# Fitting an antibody to a patchwork of charges on an ABM domain

The target, an ABM domain-containing protein, offers a site where acidic and basic side chains sit side by side, with hydrophobic patches and the backbone of a loop and a strand nearby. A binder has to cover the greasy surfaces while giving each charged group a partner to make up for the water it loses. Here the binder is an antibody Fv, and each variant is built on the current lead and compared with it. All structures and binding changes come from a computational model judging predicted interfaces, and none is measured.

Target sequence: MSQNVVEIVKFKLAPGVSEQDFLPLNEAFQAFIAEQPGLLYRSLAKQPDNHGYIDVIYWQSMEDSKRTAEAFNNSAACMDFLALIDKDSVVMTHNMIIAQSACTG

Starting Fv: VH: QVQLVQSGAEVKKPGSSVKVSCKASGYEGGTTHASWVRQAPGQGLEYLGYIFLDTGIRNYNDKFKGRVTITADKSTSTAYMELSSLRSEDTAVYYCARAASDDDSGGMGVWGQGTMVTVSS VL: DVVMTQSPLSLPVTLGQPASISCRSSQSLSRSKRKNVVYWFQQRPGQSPRRLIYKNSNRASGVPDRFSGSGSGTDFTLKISRVEAEDVGVYYCMQDAFILDTFGQGTKLEIK

Computed backbone of the complex, before any changes:
Amino acid sequence: MSQNVVEIVKFKLAPGVSEQDFLPLNEAFQAFIAEQPGLLYRSLAKQPDNHGYIDVIYWQSMEDSKRTAEAFNNSAACMDFLALIDKDSVVMTHNMIIAQSACTG
Amino acid sequence: QVQLVQSGAEVKKPGSSVKVSCKASGYEGGTTHASWVRQAPGQGLEYLGYIFLDTGIRNYNDKFKGRVTITADKSTSTAYMELSSLRSEDTAVYYCARAASDDDSGGMGVWGQGTMVTVSS
Amino acid sequence: DVVMTQSPLSLPVTLGQPASISCRSSQSLSRSKRKNVVYWFQQRPGQSPRRLIYKNSNRASGVPDRFSGSGSGTDFTLKISRVEAEDVGVYYCMQDAFILDTFGQGTKLEIK
């Protein structure tokens, strides 16, 4: 059985970059990732007190996440998005999901 | 204590390729990004590119125009740099660099020992 | 492309005296007003580079407090308040752009 995966990325914006500069590029990245096979859900959250952001991305499988990362390398929109991020602040994990509630929303 | 150990020196002919490895130990997790830098004999430092080990997301210095390939194997905490179509001016020491610890917010805080690549006929 | 220009390129100093190394970027980054951040590295003879300062003014762990970094905009400075024999080597500034991280050409510090 394929196991679902949660990708968690913590990061800060590059020095001098405002959230207002960043959000349009995040929307372009959202359009990119919405087209990727195996995406289940994405939430981009802002940490309190200017501590940065947490991007939470749910994937059908680890393979879907890895394939999307390769597609990321070839997308101008993704590279523009990444250019506004402080690459030295990035902390990333991929975690197997072992329990999940139903969304009744 | 993070340590970076690189593969041994290489002597190569023009037109061939070289692949240098950089294995990290001492990380608990979280820190995902490795950089590659080179230094020709008697010259300054030149940035080649970086990779996030977790995803393989990477960027290269345009100067190398598809001659450089940076890859990673997260399971062994190893980054690789491959340079193809070698020329004599590619003779250099090649370094990898990563964050010094999981808490290091600066980057390039620890460097490998360097790998000498000599390109000669 | 951001060019980092160091001065001086050769810096002979008497032991115990201060030293100052300047680094100037050809322009501030940025399409989105991204600001330059500068790192300083020391390379002792025969050794790998060592990070001294990151993000303009933060001293790396284990670096003596006689080293300090400052600057903003296009002009950045590394200062050594009292040069010791172990400080001999080449010093590099680097601007930390996402794709175009670039180094200055280096400043060789020597004891007179």
């Amino acid at each position: 059985m394929s196991q679902n995966v949660v990708e968690i990325v913590k990061f800060k914006l590059a020095p001098g970059v405002s959230e207002q500069d960043f959000l349009p590029l995040n929307e372009a990245f959202q359009a990119f990732i919405a087209e990727q096979p195996g995406l289940l859900y994405r939430s981009l959250a802002k940490q309190p007190d200017n501590h940065g952001y947490i991007d939470v991305i749910y994937w059908q499988s680890m393979e879907d996440s890895k394939r999307t990362a390769e597609a990321f390398n070839n997308s101008a929109a993704c590279m523009d998005f990444l250019a506004l991020i402080d690459k030295d602040s990035v902390v990333m994990t991929h975690n197997m999901i072992i329990a999940q509630s139903a969304c009744t929303g | 204590q993070v340590q970076l150990v690189q593969s041994g020196a290489e002597v190569k002919k023009p037109g061939s390729s070289v692949k240098v490895s950089c294995k990290a130990s001492g990380y608990e997790g979280g820190t995902t990004h490795a950089s590659w830098v080179r230094q020709a004999p008697g010259q300054g430092l030149e940035y080649l590119g970086y990779i996030f080990l977790d995803t393989g997301i990477r960027n290269y210095n345009d100067k190398f125009k598809g001659r450089v390939t940076i890859t990673a194997d997260k399971s062994t905490s190893t980054a690789y740099m491959e340079l193809s179509s070698l020329r004599s001016e590619d003779t250099a020491v090649y370094y990898c660099a990563r964050a010094a610890s999981d808490d290091d917010s600066g980057g390039m805080g620890v460097w490998g020992q360097g790998t000498m690549v000599t390109v000669s006929s | 492309d951001v060019v980092m220009t160091q001065s001086p390129l050769s810096l002979p100093v008497t032991l115990g005296q201060p030293a100052s190394i300047s680094c100037r970027s050809s322009q501030s980054l940025s399409r989105s007003k991204r600001k330059n951040v500068v790192y300083w590295f020391q390379q002792r003879p025969g050794q790998s580079p060592r990070r001294l300062i990151y993000k303009n003014s933060n001293r790396a762990s284990g670096v003596p407090d006689r080293f300090s970094g400052s600057g903003s905009g296009t002009d950045f400075t590394l200062k050594i308040s009292r040069v010791e024999a172990e400080d001999v080597g080449v010093y590099y500034c680097m601007q930390d752009a996402f794709i175009l991280d670039t180094f200055g050409q280096g400043t060789k510090l020597e004891i007179k």

Residues are numbered sequentially along each chain, without an antibody numbering scheme, and the binder's are labeled heavy or light. At the start, CDR-H2 spans a helix bearing target A69, E70, F72 and N73 and a strand bearing target M92 and H94. CDR-L1 lies along the loop at target A14 to G16. Both chains converge on the alternating charges of target D86, K87 and D88.

## Around the charged center

After heavy H33E, the binder is predicted to show a large loss in affinity relative to the starting design. The histidine, in CDR-H1, rests against target K87 and D88, whereas the glutamate variant cannot be placed reliably on the target. An acid might seem a natural partner for the lysine, but it would also sit near the aspartate, and that repulsion may dominate. The starting design remains the current lead.

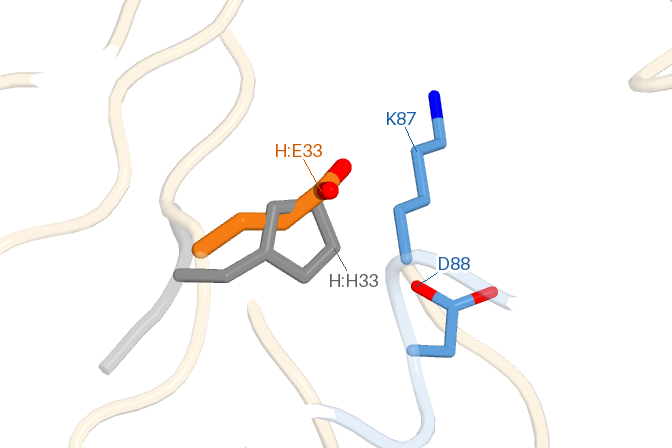
Heavy H33E beside target K87 and D88, with the old side chain in gray, the new one in orange and the target's residues in blue. These views use one predicted model apiece and draw its polar contacts as dashes; the description keeps to bonds found in a majority of the models.

It seems from the prediction that the variant with heavy N59F and heavy G106Y binds less strongly than the current lead. Neither ring finds much to hold: heavy 59 in CDR-H2 goes from grazing target M79 to grazing target L82, and heavy 106 in CDR-H3 still only brushes target D88. Elsewhere, heavy G107 gains a backbone hydrogen bond to target D88 and light R31 meets target G16, but light R34 lets go of target A14 and A83, and light K35 loses its backbone bond to target P15. Those CDR-L1 losses may outweigh the gains, and the pair is dropped.

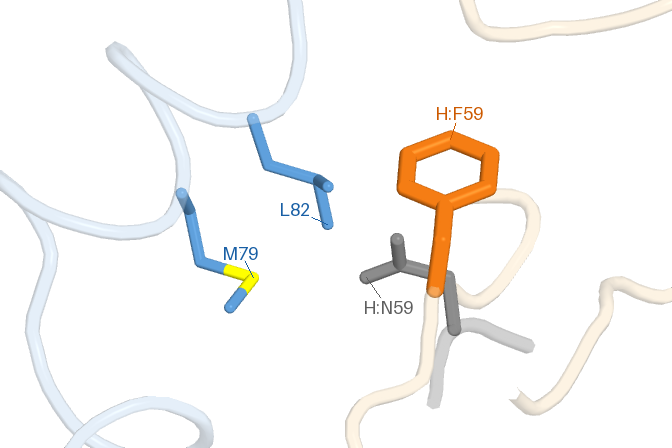
Heavy N59F with target M79 and L82.

## The helix under CDR-H2 and the loop under CDR-L1

I'd call heavy I57F with light S32T a loser for predicted binding, by a wide margin. In the current lead, heavy I57 sits on target A69 and F72, while light S32 skims target V17 and L84. The variant yields no trustworthy bound arrangement. A phenyl ring may be awkward against the helix, though the two mutations cannot be judged separately here.

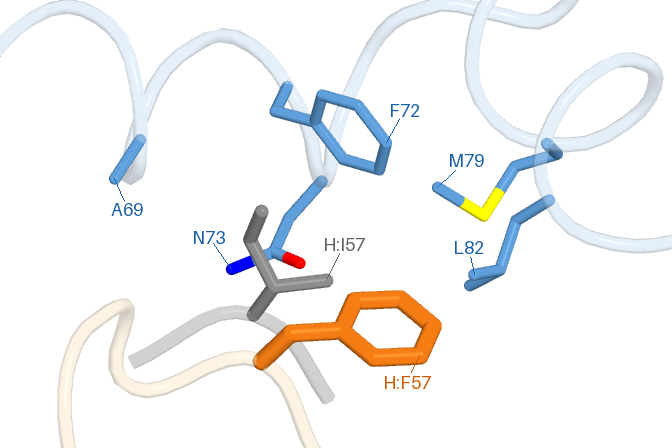
Heavy I57F among target A69, F72, N73, M79 and L82.

Light R34K on the binder: predicted binding is down against the current lead. Lysine keeps the positive charge at this CDR-L1 position, along with the packing on target A14 and the hydrogen bond to the backbone of target A83. What disappears is the contact of light V37 with target P15. Arginine may help seat the whole loop, so even a conservative mutation calls for a look at its neighbors.

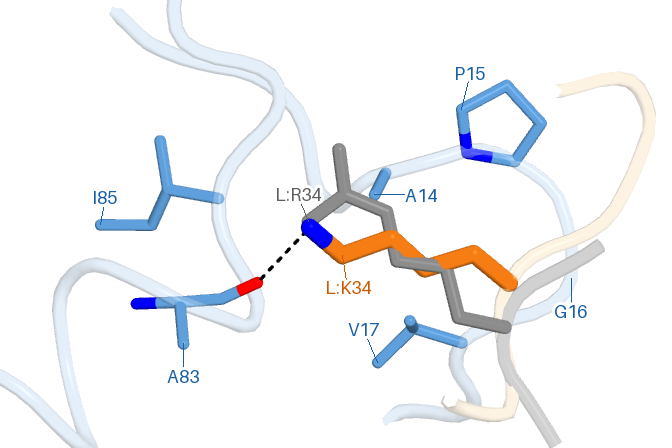
Light R34K with target A14, P15, G16, V17, A83 and I85.

When heavy R58K and heavy D104H are modeled together, the complex is strongly destabilized. Heavy R58 in CDR-H2 forms a salt bridge with target E70, lies against target N73 and bonds to it through its own backbone. Heavy D104 in CDR-H3 hardly reaches target D88. The variant has no dependable pose to inspect. Lysine may be a poor substitute for arginine's broad, flat guanidinium group, but the histidine could also contribute.

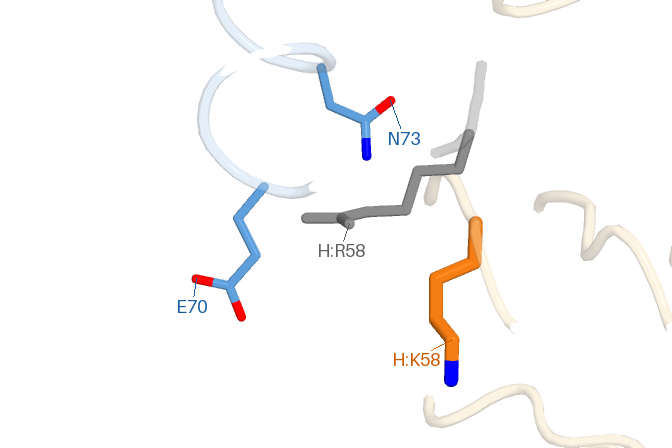
Heavy R58K beside target E70 and N73.

After heavy I57V, the binder is expected to show a large loss in affinity relative to the current lead. Valine, one carbon smaller, keeps target F72 but no longer reaches target A69. The effects spread: heavy F52 picks up target L82, light K33 picks up target L84 and heavy G107 bonds to target D88, while light K35 and V37 stop packing against target P15. This suggests that the isoleucine helps set how the whole Fv sits. The starting design is still the current lead.

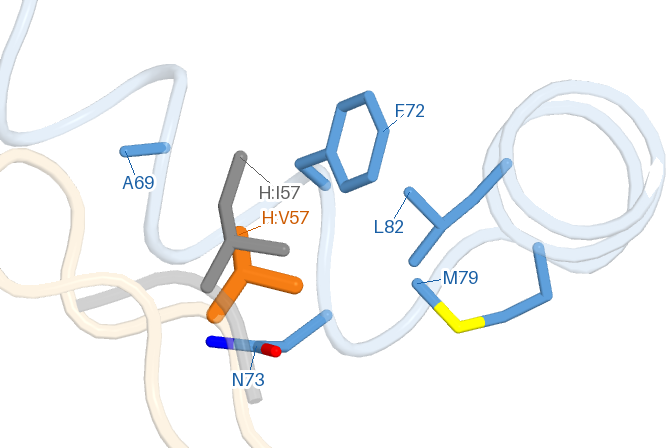
Heavy I57V among target A69, F72, N73, M79 and L82.

## The strand and its surroundings

It seems that the heavy D54E variant binds more strongly than the current lead, as modeled. The CDR-H2 aspartate touches target M92 and hydrogen-bonds to target H94. Glutamate preserves both interactions, adds packing against target T93 and H94, and forms a hydrogen bond to the backbone of target H94. The charge is unchanged, so the gain probably comes from the extra methylene carrying the carboxylate closer to the strand. This variant becomes the current lead.

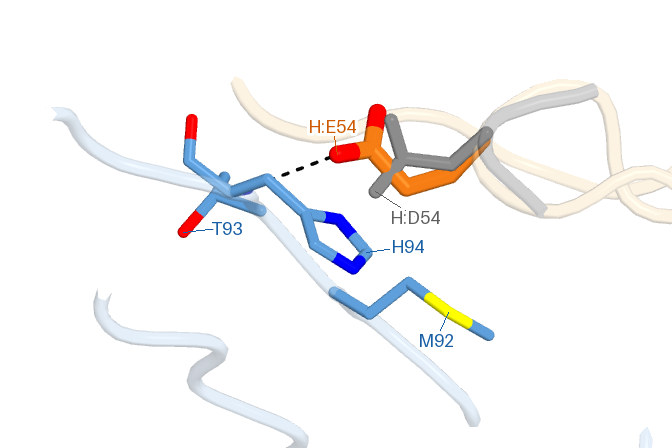
Heavy D54E along target M92, T93 and H94.

I'd call heavy E54F a severe loser for predicted binding. Phenylalanine cannot reproduce the glutamate's hydrogen bonds to target H94, and no convincing complex emerges. Despite the hydrophobic target M92 nearby, this spot appears to suit a flexible side chain with a polar tip. The glutamate stays.

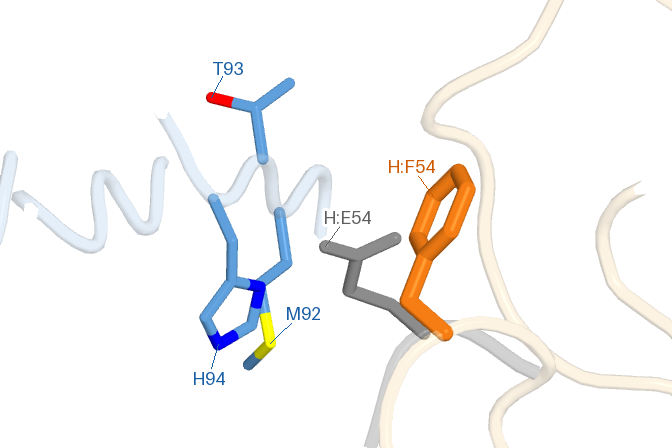
Heavy E54F along target M92, T93 and H94.

Heavy G107R on the binder: computed binding is far down against the current lead. This CDR-H3 glycine lies just within reach of target D88, so arginine could in principle form a salt bridge, yet the variant has no reliable docked position. There may be no room for a long side chain, or the loop may need a backbone shape that glycine adopts easily.

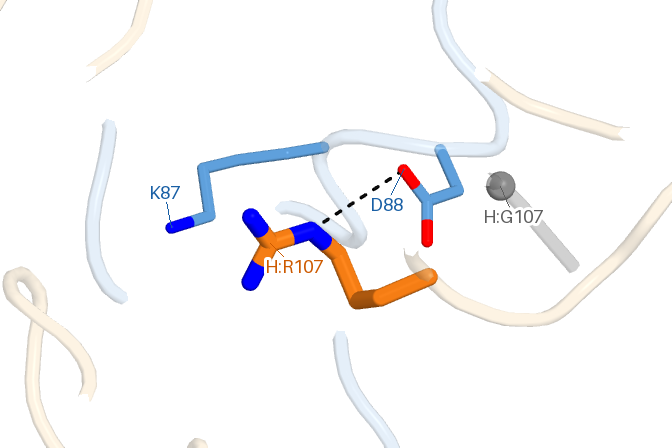
Heavy G107R near target K87 and D88.

When heavy T55S and light S32V are modeled together, the complex is stabilized. At heavy 55, serine retains threonine's contact with target M92, although neighboring heavy G56 loses its backbone hydrogen bond to target N73. At light 32 in CDR-L1, a serine with no consistent partner becomes a valine nestled against target A83 and L84. Covering that hydrophobic patch is a plausible source of the gain, but neither mutation is tested alone. Both join heavy D54E in the current lead.

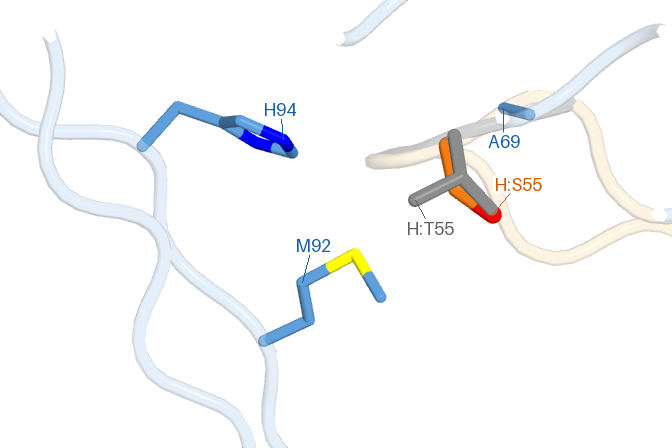
Heavy T55S with target A69, M92 and H94.

## The helical surfaces and their acids

After light R31N, the binder is predicted to show about the same affinity as the current lead. In this lead, the CDR-L1 arginine lies against target D80 and forms a salt bridge with it. Asparagine makes no lasting contact, and light V32 also slips off target A83. The contacts alone do not explain the tie, though exposed salt bridges often earn little because water already solvates both charges well. The mutation is not kept.

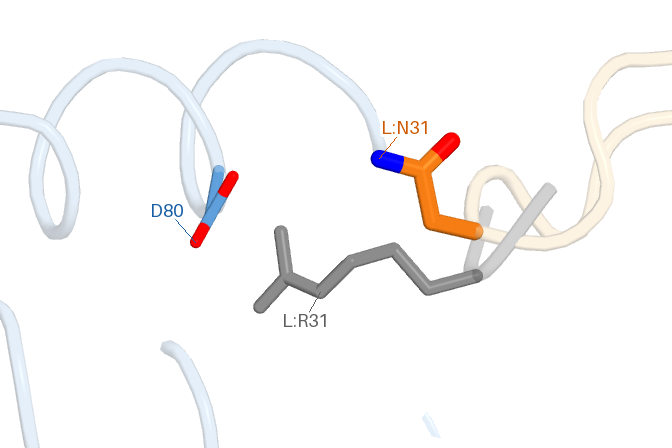
Light R31N beside target D80.

It seems that the heavy I57M variant binds far less strongly than the current lead in the model. The isoleucine now packs only on target F72, and methionine does the same. The visible loss is the backbone hydrogen bond from heavy G107 to target D88, which this lead has, but that hardly explains so large a drop. A flexible, unbranched chain may brace the interface less well than isoleucine.

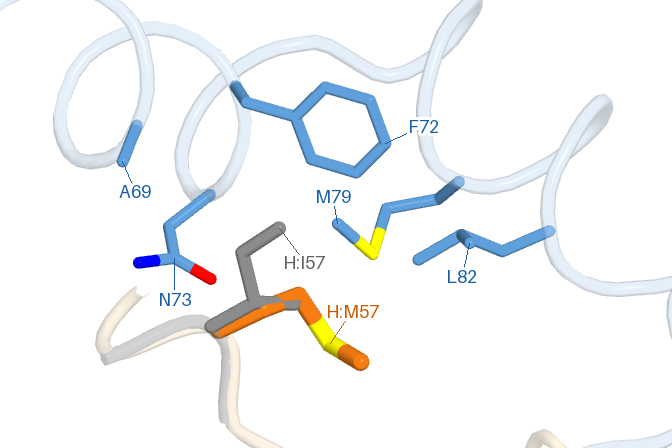
Heavy I57M among target A69, F72, N73, M79 and L82.

I'd call heavy I57F with heavy S101T a loser for predicted binding, far behind the current lead. The ring extends its reach from target F72 to target N73, M79 and L82, while heavy 101 in CDR-H3 stays essentially clear of the target as either residue. Touching more of the surface need not mean fitting it better. The other results at heavy 57 cast suspicion on the ring, although an indirect effect of the threonine remains possible.

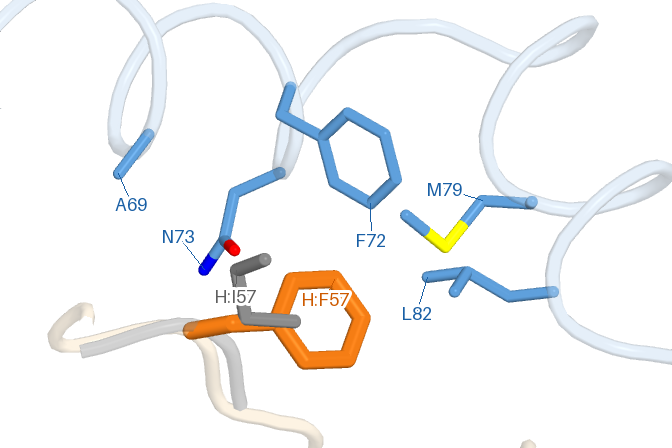
Heavy I57F with target A69, F72, N73, M79 and L82.

Heavy H33F and heavy R58S on the binder: predicted binding is sharply down against the current lead. Phenylalanine still covers target K87 and D88 but lacks the hydrogen bond that the histidine makes to target D88 in this lead. Serine keeps the backbone bond to target N73, giving up the packing there and the salt bridge to target E70. Heavy I57 regains target A69, which apparently cannot make up for the lost polar partners.

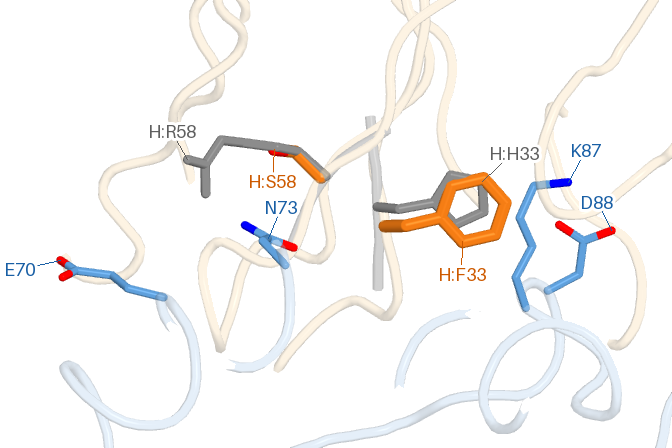
Heavy H33F and heavy R58S with target E70, N73, K87 and D88.

When heavy I57L and heavy R58S are modeled together, the complex is greatly destabilized. Leucine touches target L82 as well as F72, but the serine loses target E70 and only grazes target N73. In CDR-L3, light A97 gains a backbone bond to target K87 and light F98 meets target L82 and I85, while heavy G107 loses its bond to target D88. The Fv seems to shift as CDR-H2 loosens on the helix, with neither mutation's share clear.

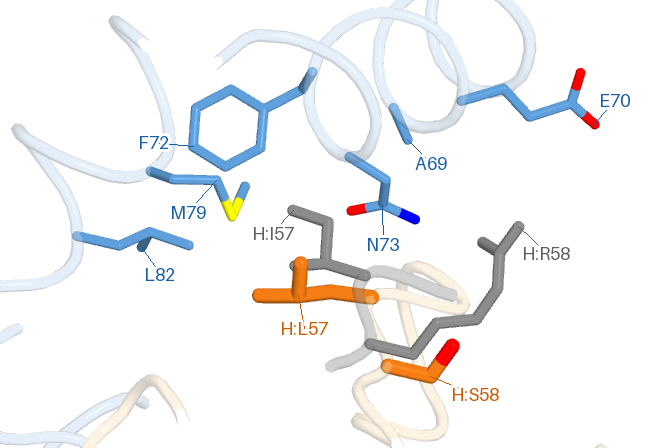
Heavy I57L and heavy R58S with target A69, E70, F72, N73, M79 and L82.

After heavy S55D and light R31Y, the binder is expected to lose affinity relative to the current lead. The aspartate keeps target M92 and adds target A69, but brings its negative charge close to target E7. The tyrosine trades the salt bridge with target D80 for contact with target G16. Heavy G56 recovers its bond to target N73, and light V32 loses target A83. Since light R31N sheds the same salt bridge at no evident cost, repulsion at heavy 55 is a reasonable suspect, though the tyrosine is not cleared.

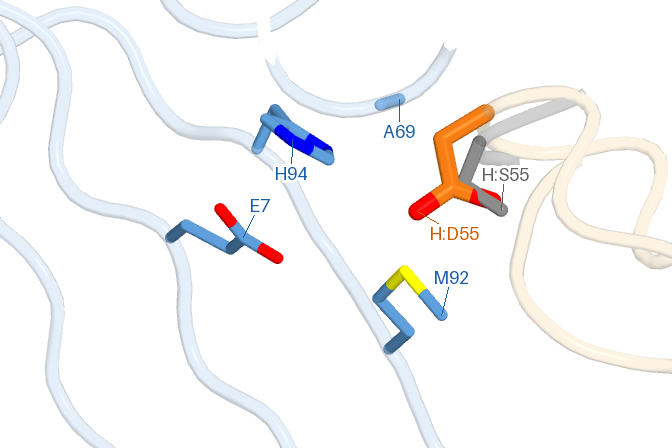
Heavy S55D near target E7, A69, M92 and H94.

It seems from the prediction that the variant with heavy R58S and light R31P binds less strongly than the current lead. The serine holds only the backbone bond to target N73 and the proline has no stable partner, so target E70 and D80 both lose their salt bridges. Heavy G107 also releases target D88, and light V32 leaves target A83. The result fits a useful role for heavy R58, although proline may also distort CDR-L1. The current lead is unchanged.

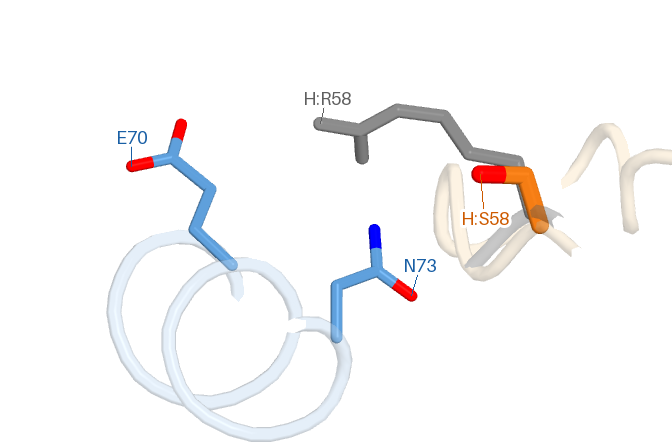
Heavy R58S beside target E70 and N73.

## The light chain at the charged center

I'd call light Y39W neutral for predicted binding. The CDR-L1 tyrosine hydrogen-bonds to target D88, which tryptophan merely brushes. Heavy G107 also loses its bond to that aspartate, while heavy G56 regains its bond to target N73. These changes may offset each other, or the tyrosine's bond may be worth little. The mutation is not carried forward.

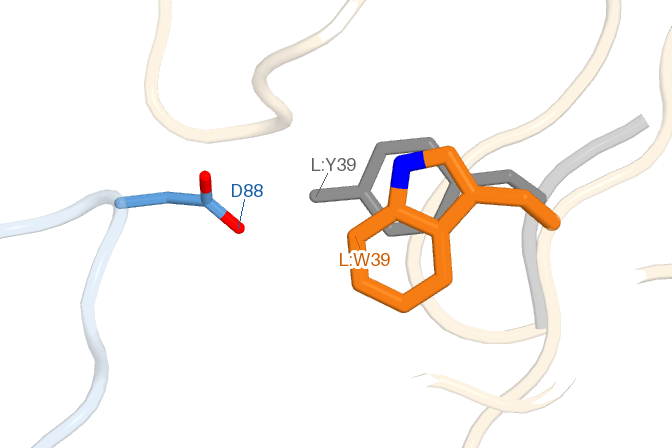
Light Y39W beside target D88.

## The interface as a whole

The best design overall carries heavy D54E, heavy T55S and light S32V. It is predicted to bind far better than the starting Fv, and its interface is modeled with confidence.

Final Fv: VH: QVQLVQSGAEVKKPGSSVKVSCKASGYEGGTTHASWVRQAPGQGLEYLGYIFLESGIRNYNDKFKGRVTITADKSTSTAYMELSSLRSEDTAVYYCARAASDDDSGGMGVWGQGTMVTVSS VL: DVVMTQSPLSLPVTLGQPASISCRSSQSLSRVKRKNVVYWFQQRPGQSPRRLIYKNSNRASGVPDRFSGSGSGTDFTLKISRVEAEDVGVYYCMQDAFILDTFGQGTKLEIK

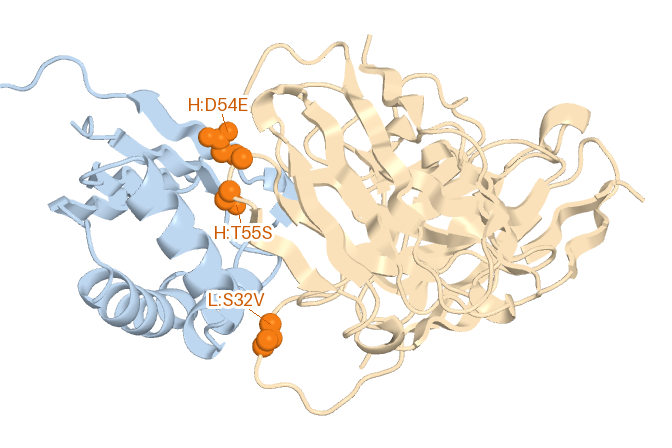
The whole final complex, with the target in pale blue, the binder in pale orange and the side chains that differ from the start as orange spheres.

Against this target, the predictions favor a closely fitted CDR-H2. Heavy 54 does best as glutamate, long enough to bond with both the side chain and the backbone of target H94. Heavy 57 does best as isoleucine on target F72: valine and methionine each fare far worse, as do the pairs containing leucine or phenylalanine. Small, neutral serine at heavy 55 and arginine at heavy 58, facing target E70, are also favored, though that evidence comes from paired mutations.

At the charged center, the favored design meets target D88 with heavy H33 and the backbone of heavy G107, target K87 with light D96 and D101 and the rings of heavy Y50 and F52, and target D86 with light K55. Of these binder positions only heavy 33 and 107 are varied, and both do best unchanged. In CDR-L1, the predictions favor arginine at light 34 and, alongside heavy S55, a compact hydrophobic valine at light 32 over target A83 and L84. Light 31 tolerates asparagine and light 39 tolerates tryptophan, without benefit.

The predictions argue against new acids at heavy 33 or 55, near the target's own acids, and against a ring at heavy 54 or a long side chain at heavy 107. They favor small adjustments of reach and shape that preserve the charge pairing already in place.